The target is a DUF433 domain-containing protein from Actinomycetota, possibly a single domain of a larger protein.

Target sequence: MLPDVAPEPVPLMTDPDGVVRVGSTRVTLDTVVAAFRTGATAEEIAQQYPTLELADIYAVITYYLRHRGEVEEYLRVREREAAEVRAENEARFDPVGIRERLLARRNG

Its site is a largely helical stretch, where hydrophobic side chains lie among many arginines, together with nearby strand and loop residues. The binder is a 69-residue helical minibinder.

Starting design: SDFLVDQIKTILKIMIELGVEEAKKLYEKFEKNGFELSEEIIEEFKALMKEEGFEEDEIELVIKPYYLQ

Computed backbone of the complex, before any changes:
Amino acid sequence: MLPDVAPEPVPLMTDPDGVVRVGSTRVTLDTVVAAFRTGATAEEIAQQYPTLELADIYAVITYYLRHRGEVEEYLRVREREAAEVRAENEARFDPVGIRERLLARRNG
Amino acid sequence: SDFLVDQIKTILKIMIELGVEEAKKLYEKFEKNGFELSEEIIEEFKALMKEEGFEEDEIELVIKPYYLQ
């Protein structure tokens, strides 16, 4: 006999930095969606990311398929922000500038 | 890819070249862990940058990719 069917929460949690992760793991929504887009099955994803429960992977894929526009916009924003952070990081922490700063502290 | 790993390695190597002993200890720990980032490595790196006079906004910028991946 099938128990009473009620909605179950999607196993997606937004961390304090705004990153959506799967279950209680550090594996991101980005990772699961990217693997799915390249043709990986849920079972293959579970083998590659052993901390993930198979049921959670299927739930995330289902969520993506039902909310494709929203998830793809989230992923575009994530990619843009990551690129901006990297560009600023590379500009601020060039090796010559770092060396000069550390030398100035030791001599001054 | 591992742009953050490369950035941390570069900063530590410069510090080592300039005689910062704690940078050498951290580099060796990082290398022993296969240059894999962890909360422990990140926290030690933050503490080292602060001790070496980097401002909080600089430190936050360099480690931000760890928390975004």
């Amino acid at each position: 006999m099938l128990p009473d069917v009620a909605p179950e929460p999607v196993p997606l949690m937004t961390d304090p930095d705004g990153v959506v992760r799967v279950g209680s793991t550090r594996v991101t929504l980005d990772t699961v969606v990217a693997a799915f887009r390249t043709g990986a099955t849920a079972e293959e994803i579970a083998q590659q990311y052993p901390t993930l429960e198979l049921a959670d992977i299927y739930a995330v894929i289902t969520y993506y398929l039902r909310h494709r526009g929203e998830v793809e916009e989230y992923l575009r924003v994530r990619e843009r922000e990551a690129a901006e952070v990297r560009a600023e990081n590379e500009a601020r922490f060039d090796p010559v500038g770092i060396r000069e700063r550390l030398l100035a502290r030791r001599n001054g | 890819s591992d742009f953050l790993v490369d950035q941390i390695k570069t900063i530590l190597k410069i510090m080592i070249e300039l005689g910062v002993e704690e940078a050498k200890k951290l580099y060796e720990k990082f290398e022993k862990n296969g240059f894999e980032l962890s909360e422990e490595i990140i926290e030690e790196f933050k503490a080292l940058m602060k001790e070496e006079g980097f401002e909080e906004d600089e430190i936050e910028l360099v480690i931000k990719p760890y928390y975004l991946q």

The structures and the shifts in binding described here all come from computation, and none has been checked by experiment. Every change is made in the binder, and each variant is compared with the current lead, initially the starting design.

In the binder's fourth helix, the backbones of Y67 and L68 hydrogen-bond to target R21 and R78, respectively. What does Y67->I/L68->I do?

Predicted binding is much weaker, and no reliable complex emerges. Isoleucine branches close to the backbone, which may disturb the helix end that presents these bonds.

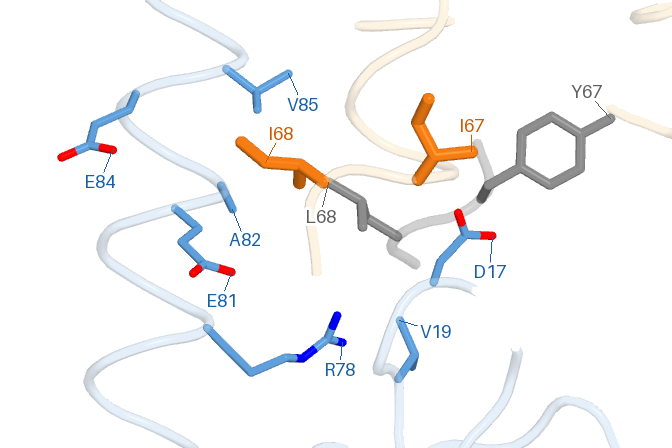
Y67->I/L68->I overlaid on the starting pose near target D17, V19, R78 and E81, with old side chains gray, new ones orange and target residues blue. Each close-up shows one of several predicted models, with close polar atoms joined by dashes; only those that persist from model to model count as bonds in the text.

Binder F3, in the first helix, rests on target R86, N89 and E90, D57 grazes R92, and Y67 bonds to R21. How does F3->Q/D57->V/Y67->D fare?

It underperforms badly in silico, with no dependable placement. Losing the aromatic ring at 3 and bringing an acid near target D17 are both plausible causes.

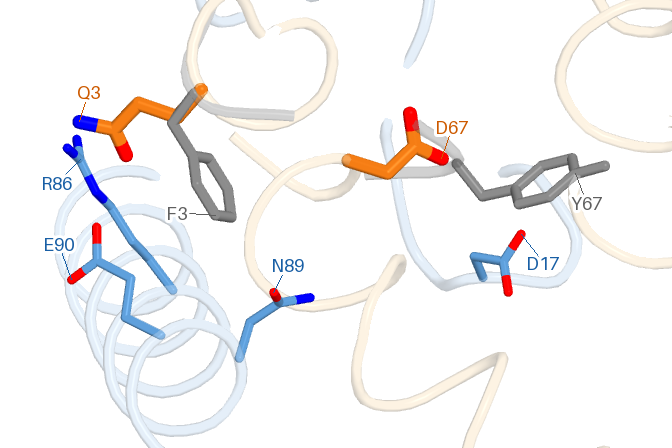
F3->Q/Y67->D overlaid on the starting pose near target D17, R86, N89 and E90.

Binder I11 touches target I98, while E58 lies against R92 and F93 and salt-bridges R101. What follows from I11->M/E58->L/Y67->N, which also replaces the residue bonded to R21?

Predicted affinity is about unchanged, and the starting design stays. M11 reaches target F93 as well as I98, L58 retains only F93, and N67 preserves the backbone bond. Binder E39 gains a salt bridge to target R26, while Q7 loses its bond to N89. Gains and losses may cancel.

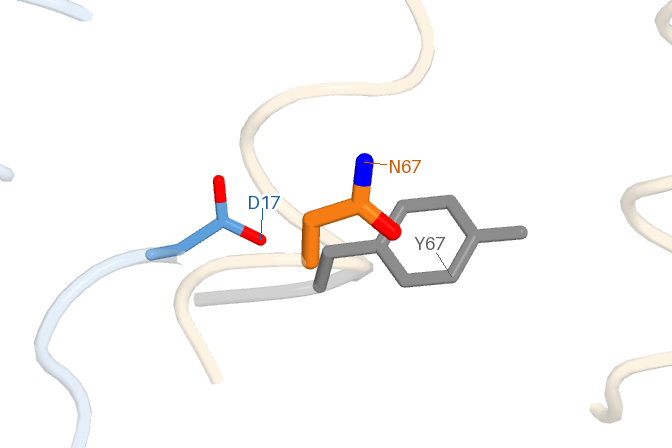
Y67->N beside target D17.

Along the first helix, Q7 hydrogen-bonds to target N89, I14 nestles against P95, I98 and R99, and E17 pairs with R99. What is the effect of Q7->R/I14->R/E17->R?

The combination is predicted to weaken binding sharply, leaving the pose uncertain. The added arginines face an already positive surface, so repulsion and lost hydrophobic packing are likely.

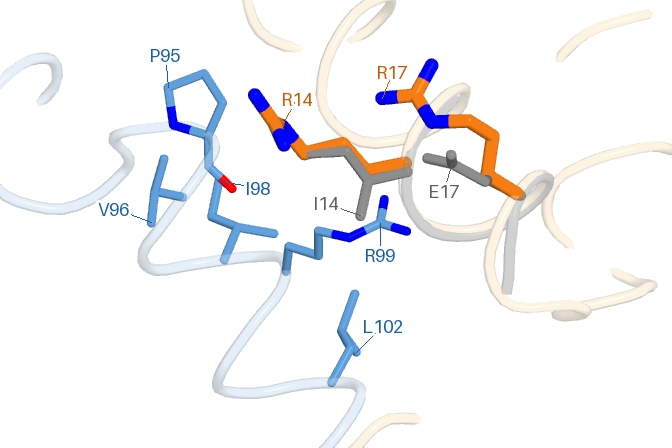
I14->R/E17->R overlaid on the starting pose near target P95, I98, R99 and L102.

Binder P65 touches target V85, and the backbone of terminal Q69 bonds to R21 and R26. How does P65->L/Q69->W compare?

Predicted binding is stronger, and this variant becomes the current lead. L65 covers target V85 and R86. W69 trades the old bonds for one to the backbone of R78 and lies across R78, E81, A82 and V85. Binder Q7, M49 and L68 gain packing on target N89, F93 and D17, respectively. Added nonpolar contact and removing a proline from the helix may both help, though the changes are not tested separately.

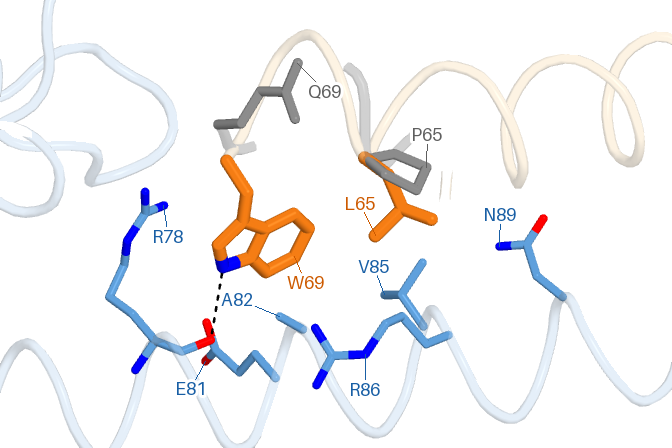
P65->L/Q69->W with target R78, E81, A82, V85 and R86.

In the current lead, F3 still sits on target R86, N89 and E90, E58 bridges R92 and R101 while touching F93, and Y67 bonds to R21. What about F3->Q/E58->L/Y67->W?

Predicted affinity is far lower, without a trustworthy pose. E58->L was tolerated in an earlier combination, so suspicion falls more on the lost ring at 3 or the bulk at 67.

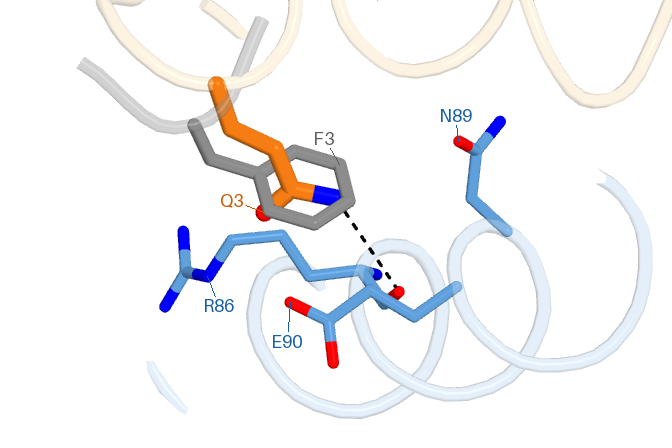
F3->Q with target R86, N89 and E90.

Binder E17 salt-bridges target R99. E52, in the third helix, salt-bridges R106 and bonds through its backbone to R105. Where does E17->V/E52->L leave the design?

It underperforms the current lead in silico. V17 makes no lasting contact, while L52 keeps the backbone bond and touches target L102. The new packing apparently cannot replace the lost charge pairs.

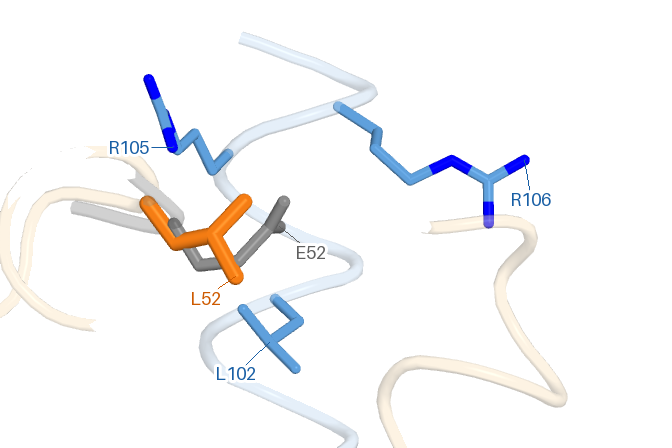
E52->L with target L102, R105 and R106.

Binder L65 covers target V85 and R86, and Y67 bonds to R21. What happens with L65->E/Y67->D?

Predicted binding is much weaker. E65 forms a salt bridge with target R86 but leaves V85. D67 keeps its backbone bond yet sits close to the like-charged target D17. Repulsion and reduced packing probably outweigh the new bridge.

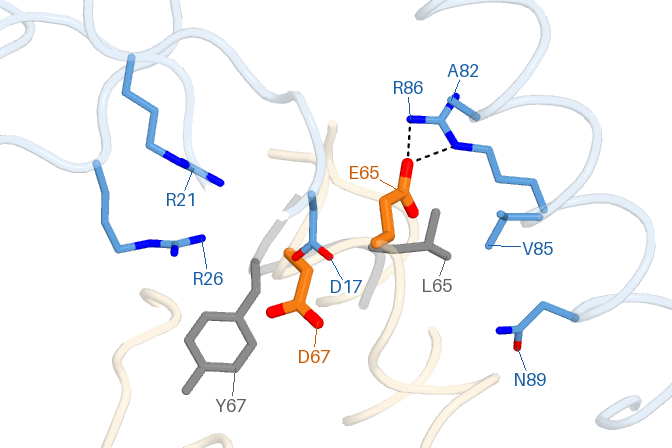
L65->E/Y67->D with target D17, R21, V85 and R86.

Binder Q7 bonds to and rests on target N89, E52 engages R105 and R106, and L68 touches D17 and bonds to R78. How does Q7->S/E52->Q/L68->I perform?

These changes are predicted to weaken binding greatly. S7 loses steady contact, and Q52 touches target L102 but gives up both arginines. I68 shifts to target V19, keeping its bond to R78. The lost polar links are a likely cause.

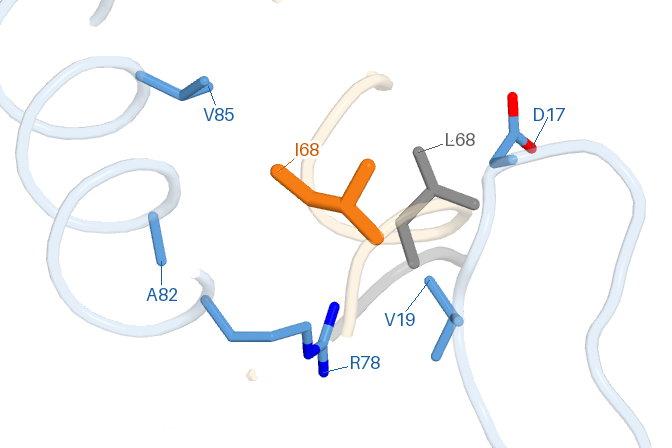
L68->I with target D17, V19 and R78.

Binder V62 meets target F93, L68 contacts D17 and R78, and W69 spans R78, E81, A82 and V85. What comes of V62->N/L68->Y/W69->V?

Predicted affinity is much lower, and the model cannot settle on a pose. A polar amide may suit the ring of target F93 poorly, but the reshaped binder tip could also be responsible.

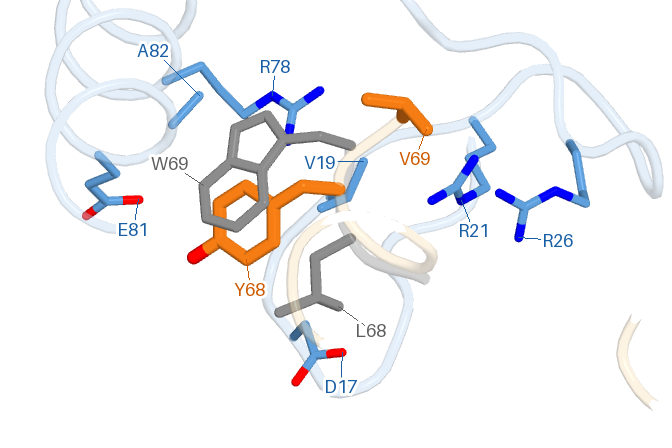
L68->Y/W69->V with target D17, V19, R78, E81 and A82.

Binder F3 lies on target R86, N89 and E90, the E51 backbone bonds to R105, and L65 covers V85 and R86. What does F3->Y/E51->M/L65->M bring?

Predicted binding is weaker. Y3 adds a bond to the backbone of target R86 but leaves N89, M51 only brushes R105, and M65 moves toward A82, away from R86. Even similar side chains may lose a close fit, and the loosened hold on R105 could contribute.

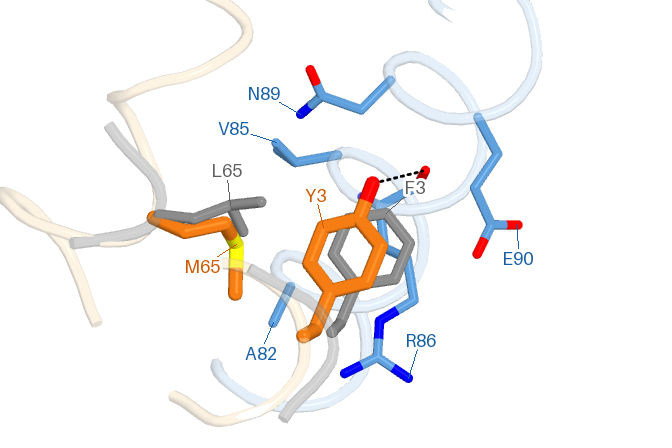
F3->Y/L65->M with target A82, V85, R86, N89 and E90.

F54, in a binder loop, fits against target F93, R101 and L102. K64 touches V85, and F3 lies by R86, N89 and E90. How does F3->L/F54->P/K64->D turn out?

It underperforms heavily in silico, with no convincing complex. Removing both aromatic rings probably strips away much packing, and proline may also bend the loop.

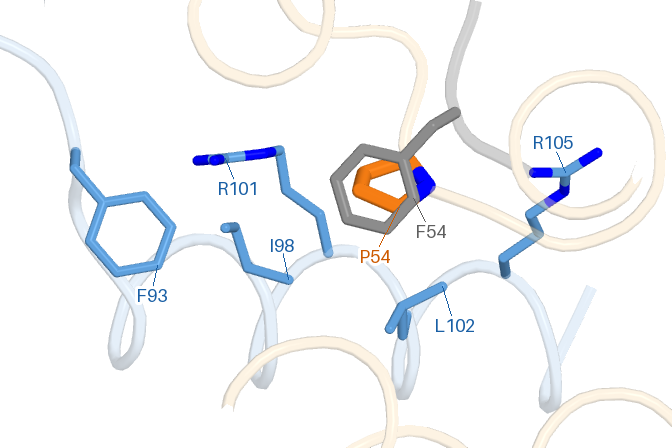
F54->P with target F93, I98, R101, L102 and R105.

Binder M49 touches target F93, L65 covers V85 and R86, and L68 meets D17 and R78. What is expected of M49->K/L65->K/L68->V?

Predicted binding is far weaker, and the placement is unreliable. The lysines would bring positive charge to hydrophobic spots bordered by target arginines, a likely mismatch.

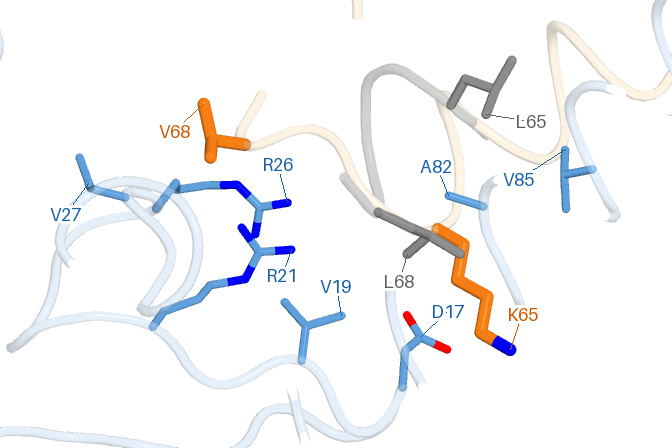
L65->K/L68->V overlaid on the current lead's pose near target D17, R21, R26, A82 and V85.

Binder I14 sits against target P95, I98 and R99, and M49 against F93. What does I14->Q/M49->R do?

The pair is predicted to weaken binding severely, and no firm pose results. Both changes put polar groups against nonpolar surface, where they would presumably shed water with little compensation.

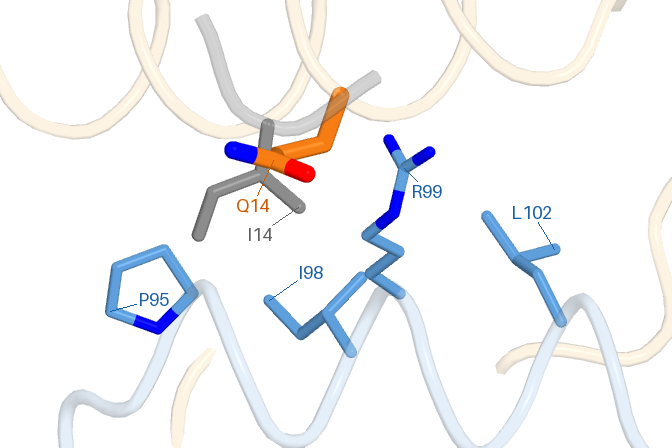
I14->Q with target P95, I98, R99 and L102.

Binder E51 bonds to target R105, E52 engages R105 and R106, and E58 bridges R92 and R101 beside F93. How do the shorter side chains of E51->D/E52->D/E58->N fare?

Predicted affinity is much lower. D51 scarcely reaches target R105, and D52 touches L102 and pairs with R105 instead of R106. N58 keeps F93 and hydrogen-bonds to R92 but forms no salt bridge. Reach seems to matter along with charge.

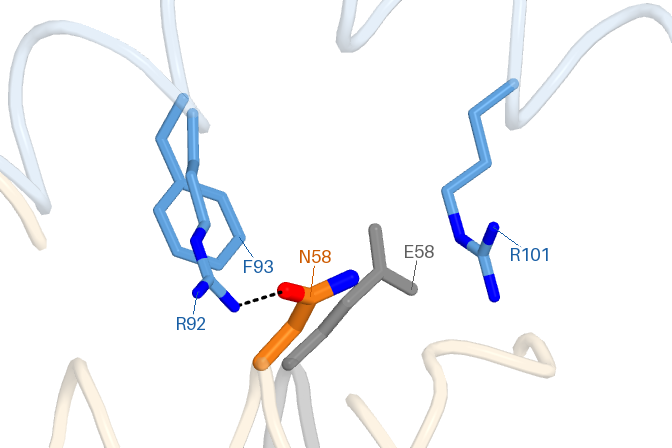
E58->N with target R92, F93 and R101.

Binder E52 holds target R105 and R106, while L68 touches D17 and bonds to R78. What follows from E52->F/L68->R?

The variant underperforms in silico. F52 rests on target L102 but releases both arginines, and R68 retains only the backbone bond. Binder I14 and M15 also gain contact with L102, yet packing on target N89 and R78 declines. Again, extra hydrophobic contact may not repay a lost charge pair.

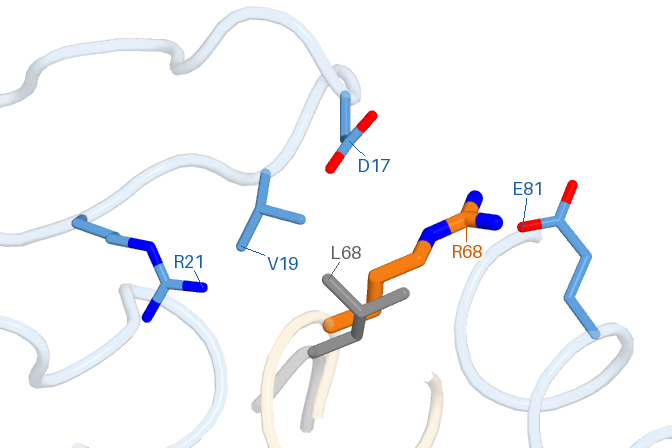
L68->R with target D17, V19, R21 and E81.

Binder M15 grazes target L102. L61 lies along E88, N89 and R92 with a backbone bond to N89, and L68 contacts D17 and R78. How does M15->L/L61->N/L68->R compare?

Predicted binding is much weaker. L15 settles on target L102, but N61 keeps only its backbone bond. R68 gains links to target D17, V19 and E81 while approaching the positive R78. Lost packing at 61 and that repulsion are plausible costs.

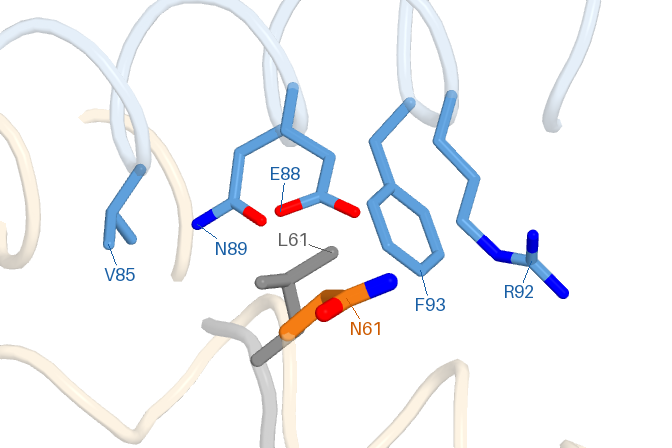
L61->N with target V85, E88, N89, R92 and F93.

Binder L18 touches target L102 and L103, and M49 touches F93. What is the result of L18->F/M49->A?

Predicted affinity is lower. F18 extends its contacts to target R99 and R106, whereas A49 no longer holds F93, and binder L61 loses its bond to N89. Those losses may outweigh the larger ring's gains.

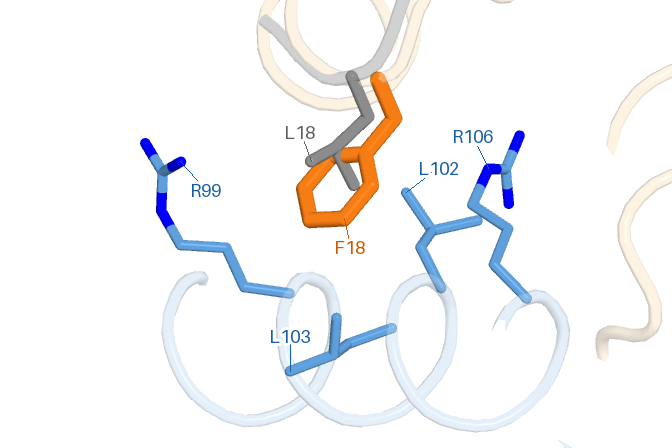
L18->F with target R99, L102, L103 and R106.

Binder V62 meets target F93, I63 has no stable target contact, and W69 spans R78, E81, A82 and V85. What happens with V62->A/I63->V/W69->Q?

This variant outperforms the current lead in silico and replaces it. A62 still touches target F93, V63 remains off the interface, and Q69 recovers the backbone bonds to R21 and R26. Binder Q7 gains target F93, and L68 moves from D17 to E81. Smaller side chains may let the helix seat better, though no single change can be credited. The tryptophan is evidently dispensable here.

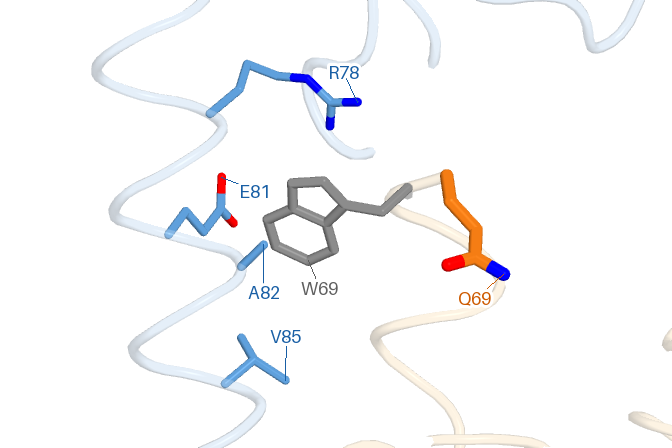
W69->Q with target R78, E81, A82 and V85.

That variant is the best overall, with predicted binding far stronger than at the start and a confidently modelled interface. It carries V62->A/I63->V/P65->L, with position 69 back to glutamine.

Final design: SDFLVDQIKTILKIMIELGVEEAKKLYEKFEKNGFELSEEIIEEFKALMKEEGFEEDEIELAVKLYYLQ

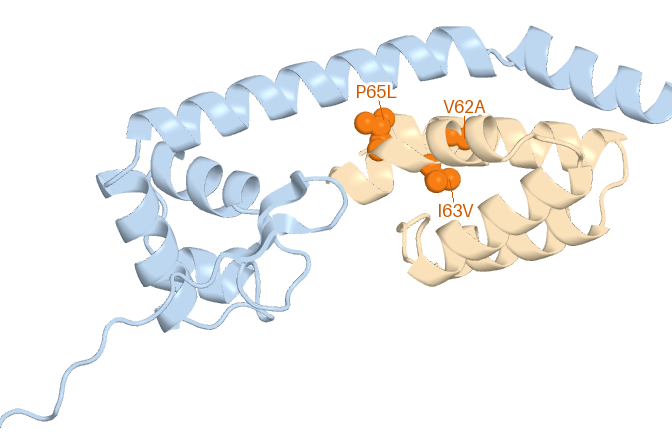
The final complex, with the target pale blue, the binder pale orange and side chains that differ from the start as orange spheres.

The predictions favor a hydrophobic core along the target's helical stretch, though the combined changes leave each position's share uncertain. Binder F3 covers target R86, N89 and E90, I14 and L18 cover the patch from P95 to L103, and M49, F54 and L61 gather around F93. Small, nonpolar A62 fits there too, with leucine at 65 over target A82, V85 and R86.

Around that core, they favor binder glutamates at 17, 52 and 58, reaching target R99, R106 and R101, although 58 tolerates leucine in one combination. Binder Q7 bonds to target N89, the E51 backbone to R105, and the backbone of residues 66 to 69 to R21, R26 and R78. They argue against adding positive charge near the target's arginines, placing an acid at binder 67 beside target D17, shortening the glutamates, or making the hydrophobic anchors polar.